The target was a Bet v I/Major latex protein domain-containing protein from Magnoliopsida.

Target sequence: MVAGSLSDELVSPVSVGRLWKACVKDAHNLIPKIMPHMISSVEVCEGNGGVGTVKKINFTKEIKGYTYVKDKTVALDDEKFFLKYSLIEGGLIGKKFKSVSIEFKFEEGANGGSVSKMKTEYETIGDAPLSEVEGKEMKENLLSMFKAVEGYLLQNHDAYA

Starting minibinder: MSEEERYYRRLIRRLKRKIRRTERKIRRMKRRGSPEKDILVQESKRGALKFMLSFIKRNLHQIIEEEAAEQ

All structures and outcomes here were computed predictions, not laboratory measurements.

The first variant carried Y8I in helix 1 of the binder, where Y8 lay against target K64 and hydrogen-bonded to its backbone. With Y8I introduced, the predicted affinity for the target fell sharply. The variant could not be placed reliably on the target. Isoleucine lacks both the ring and the hydroxyl of tyrosine, and either loss may have mattered.

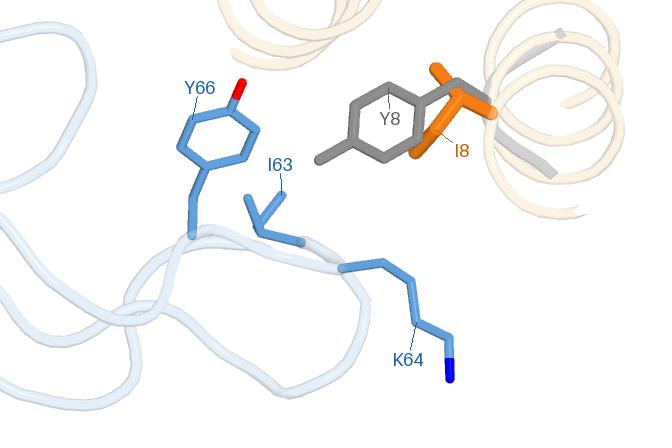
Y8I, with the variant laid onto the earlier design's pose, showing the old side chain in gray, the new one in orange, and target I63, K64 and Y66 in blue. Here and below, any dashes link polar atoms that lie close in one sampled model; the text counts only contacts that most of the models share.

F55H changed a helix 2 residue that sat against target M38, F59 and I63. As far as predicted binding went, the substitution was severely detrimental. H55 kept M38 and I63 but lost F59, and the salt bridge from binder K50 to target E140 also disappeared. A smaller, polar ring probably suited this hydrophobic patch poorly.

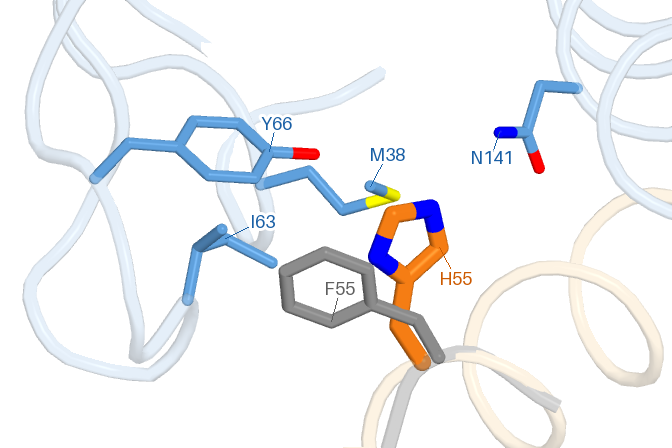
F55H, with the old binder laid onto the new pose, beside target M38, I63, Y66 and N141.

Further along helix 2, Q62E replaced a glutamine that touched target L92, K95 and K96. When it was introduced into the running best, still the starting design, modelled binding was greatly weakened. The glutamate kept L92 and K96 but lay near the target's acidic E134. Binder E66 gained a salt bridge to target K95, while binder E65 lost its own to K96. Repulsion from E134 may have outweighed any attraction to the lysines.

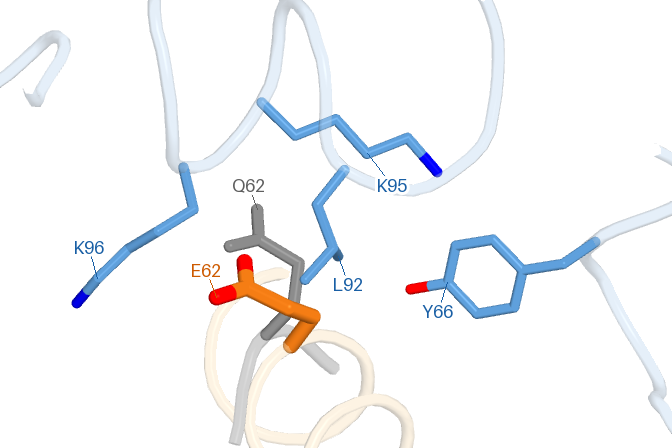
Q62E beside target Y66, L92, K95 and K96.

F51V shortened a helix 2 residue that nestled among target M35, M38, N141, S144 and M145, its backbone hydrogen-bonded to N141. As a result of F51V, predicted affinity decreased steeply. No dependable arrangement of the complex emerged, plausibly because valine could not fill this methionine-rich pocket.

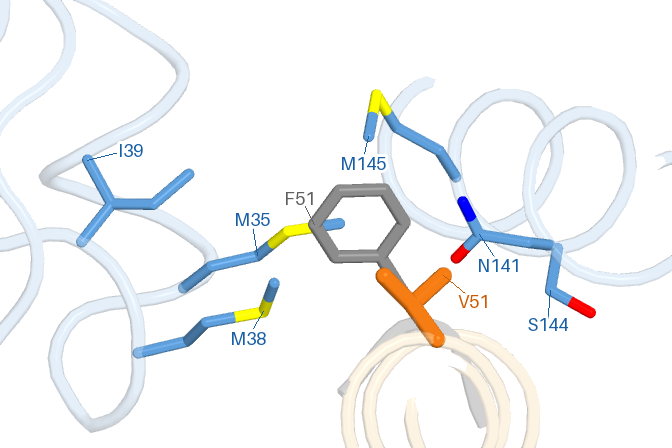
F51V among target M35, M38, I39, N141, S144 and M145.

V41G removed a side chain early in helix 2 that rested on target Q155. This variant was predicted to bind more tightly than the running best, and took its place. G41 only grazed Q155, but new backbone hydrogen bonds linked binder K37 to target Q155 and binder F51 to target S144. Although glycine usually destabilizes a helix, losing bulk here may have let the binder settle closer.

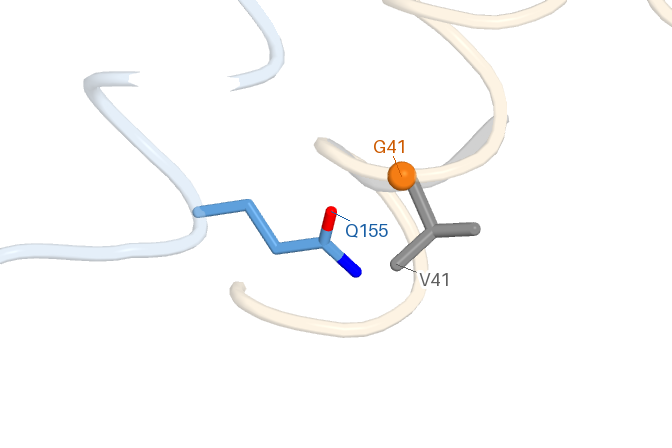
V41G beside target Q155.

On the V41G background, F55M exchanged the ring that contacted target M38, F59 and I63 for a flexible chain. With F55M introduced, computed affinity fell a long way. The binder's position became uncertain, suggesting that hydrophobicity without the ring's shape was not enough.

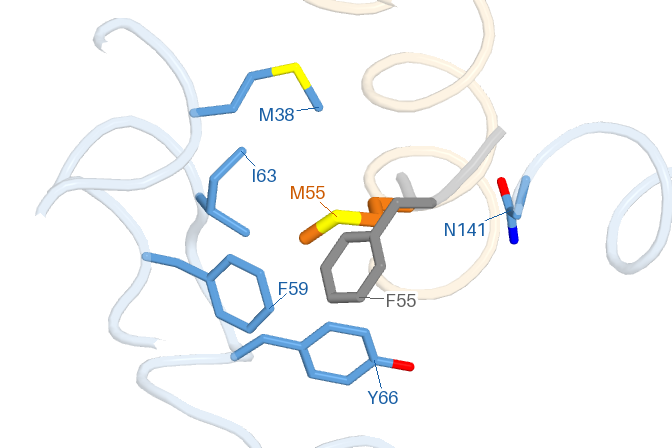
F55M beside target M38, F59, I63, Y66 and N141.

Q62E was then tried on this background, where binder Q62 touched target L92 and K95. For predicted binding, the substitution was detrimental. The glutamate contacted L92 and K96, and binder R58 came away from target E137 and M138. Extra negative charge appeared unwelcome here on both backgrounds.

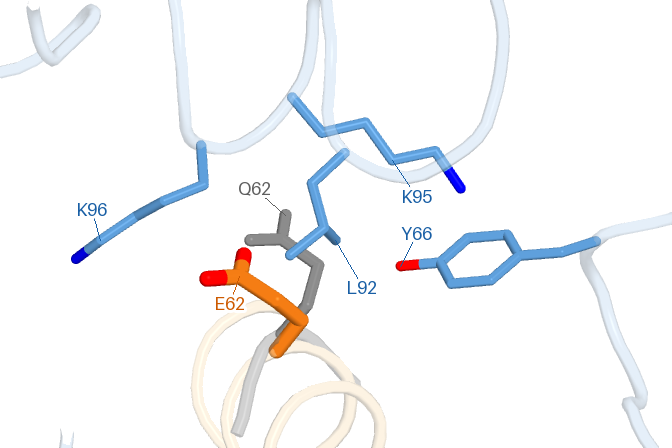
Q62E with target Y66, L92, K95 and K96.

L11K put a positive charge in helix 1, where the leucine only brushed target E62. When it was introduced into the running best, predicted binding was weakened. K11 formed a salt bridge with E62, while binder R58 lost contact with target E137. An exposed salt bridge often contributes little, but the contacts did not clearly explain the decline.

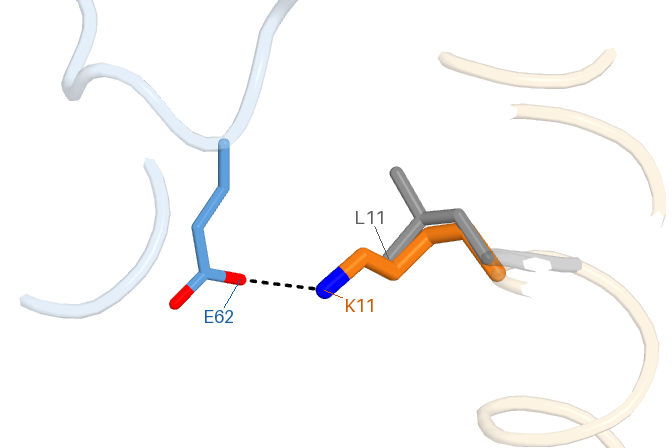
L11K beside target E62.

L11F placed an aromatic ring at the same position, on the fringe of target E62. After this substitution, predicted affinity roughly held, and L11 was retained. F11 lay against target E62 and I63, but the added contact seemed too peripheral to matter.

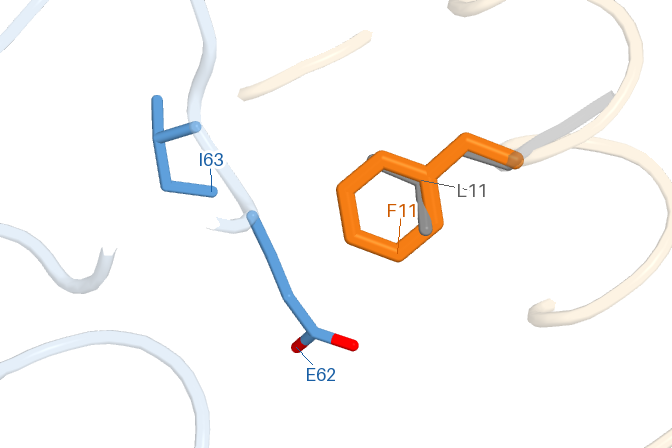
L11F beside target E62 and I63.

F51M replaced the ring lodged among target M35, M38, N141, S144 and M145. This variant was predicted to bind far less tightly than the running best. As with valine, no trustworthy placement was found. The pocket likely needed a large, flat side chain, which neither replacement offered.

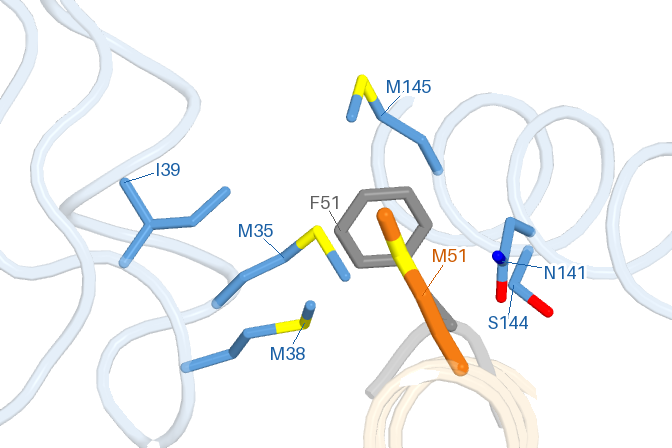
F51M among target M35, M38, I39, N141, S144 and M145.

F55I put a branched aliphatic side chain where the phenylalanine met target M38, F59 and I63. With F55I introduced, modelled affinity dropped heavily. I55 reached only M38, and although binder M52 picked up target H37, binder F51 lost its backbone hydrogen bonds to target N141 and S144. Together with the histidine and methionine variants, this suggested that spanning the patch took a nonpolar aromatic ring.

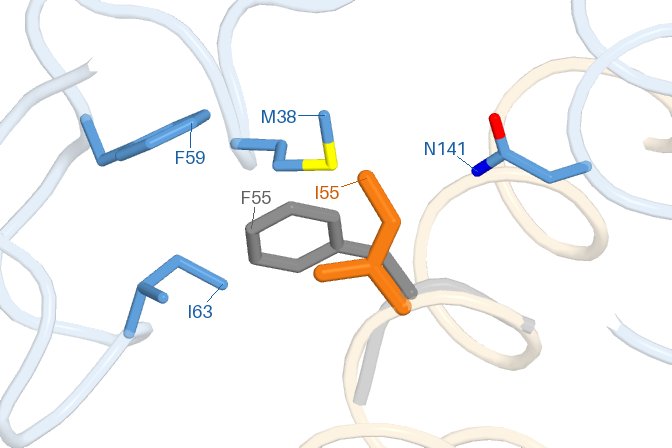
F55I beside target M38, F59, I63 and N141.

R58L changed a helix 2 arginine that leaned on target E137 and M138 without forming a salt bridge. In terms of predicted binding, it was beneficial, and it joined V41G in the running best. L58 kept both contacts and added target E134. Target Y66 gained a contact with binder F55 and a hydrogen bond with binder N59, though binder I56 left target I63. Leucine probably fitted well against the methionine and the nonpolar stems of the glutamates.

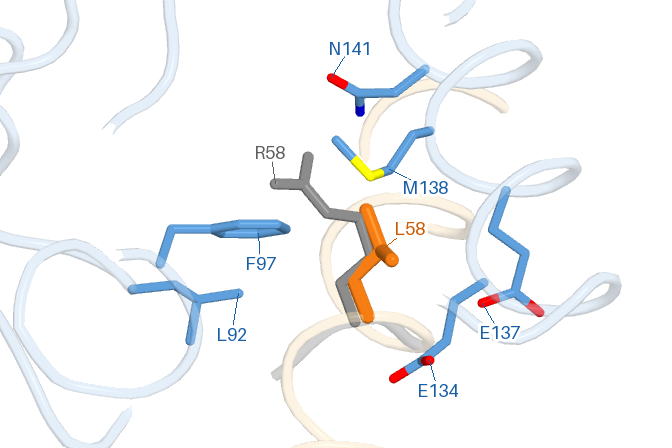
R58L among target L92, F97, E134, E137, M138 and N141.

L49Q altered a helix 2 residue with no consistent target contact. When it was introduced into the running best, computed binding was left essentially unchanged, and it was not carried forward. Binder S44 and I56 gained contacts with target A148 and I63, respectively, but Q49 itself found no stable partner, which likely explained the tolerance.

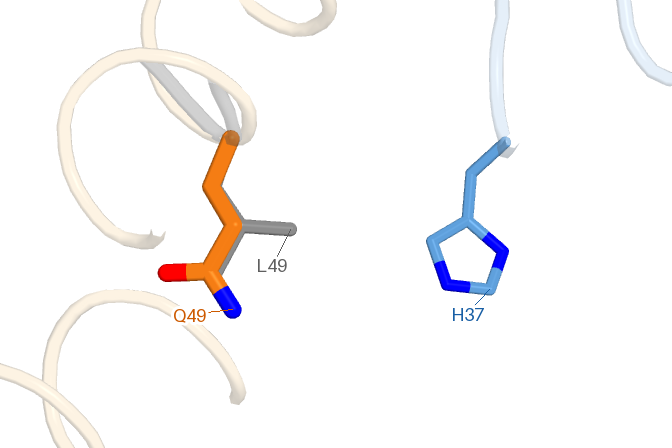
L49Q with target H37.

K50R lengthened a basic helix 2 residue that, in the running best, only skimmed target E140 and S144. Following this substitution, predicted affinity stayed about level, so K50 remained. R50 made a salt bridge with E140, perhaps too exposed to offer an advantage over lysine.

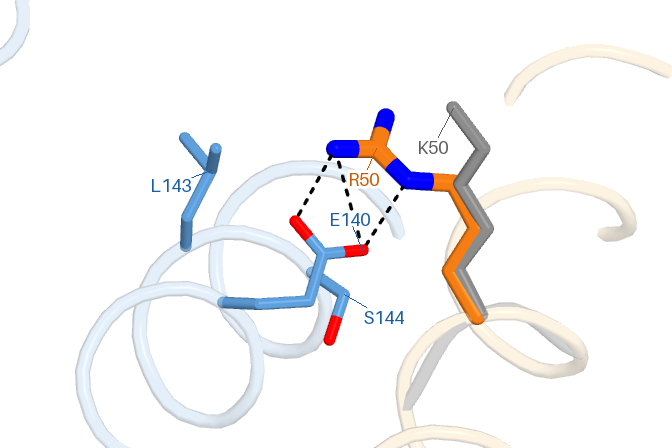
K50R beside target E140, L143 and S144.

L40A trimmed a residue early in helix 2 that pressed against target L154 and Q155. This variant was expected to bind more tightly than the running best, and replaced it. A40 kept both contacts and added target G151. Binder S44 came to rest on target A148, although the backbone hydrogen bond from binder K37 to Q155 was lost. As at position 41, a smaller residue may have allowed a closer fit to the target helix.

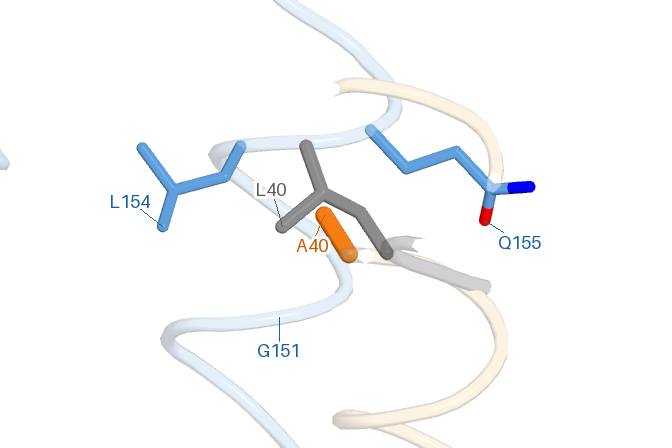
L40A beside target G151, L154 and Q155.

H61D put an acid late in helix 2, where the histidine touched target E134. With H61D introduced, predicted affinity held about steady, and H61 was kept. D61 sat near the like charge of E134, and binder L58 lost its contact with that residue. The contacts did not explain why this cost so little.

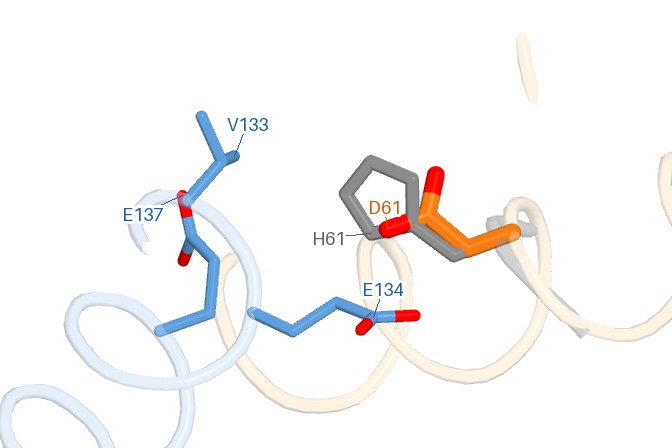
H61D beside target V133, E134 and E137.

The best design overall combined L40A, V41G and R58L. It had a confidently modelled interface and was predicted to bind far better than the starting design.

Final sequence: MSEEERYYRRLIRRLKRKIRRTERKIRRMKRRGSPEKDIAGQESKRGALKFMLSFIKLNLHQIIEEEAAEQ

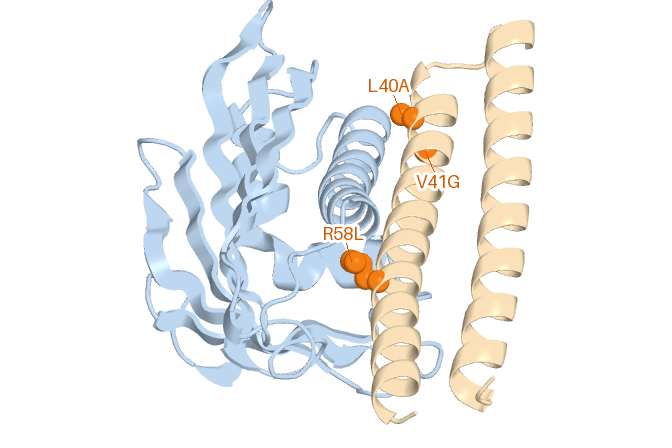
The whole final complex, with the target in pale blue, the binder in pale orange and the side chains that differ from the start as orange spheres.

The predictions favored a binder anchored by two phenylalanines on helix 2: F51 in the pocket of target M35, M38 and M145, and F55 across target M38, F59, I63 and Y66. On helix 1, they favored keeping Y8 against target K64. Around these anchors, they preferred small residues at binder positions 40 and 41, facing the target helix near Q155, leucine over arginine at 58, and neutral glutamine over glutamate at 62. Binder positions 49, 50 and 61 each tolerated the one substitution tried, and position 11 accepted phenylalanine. The changes to avoid, on these predictions, were swapping the aromatic anchors for aliphatic or more polar side chains, and adding an acid at 62 or a lysine at 11, even with an opposite charge nearby on the target.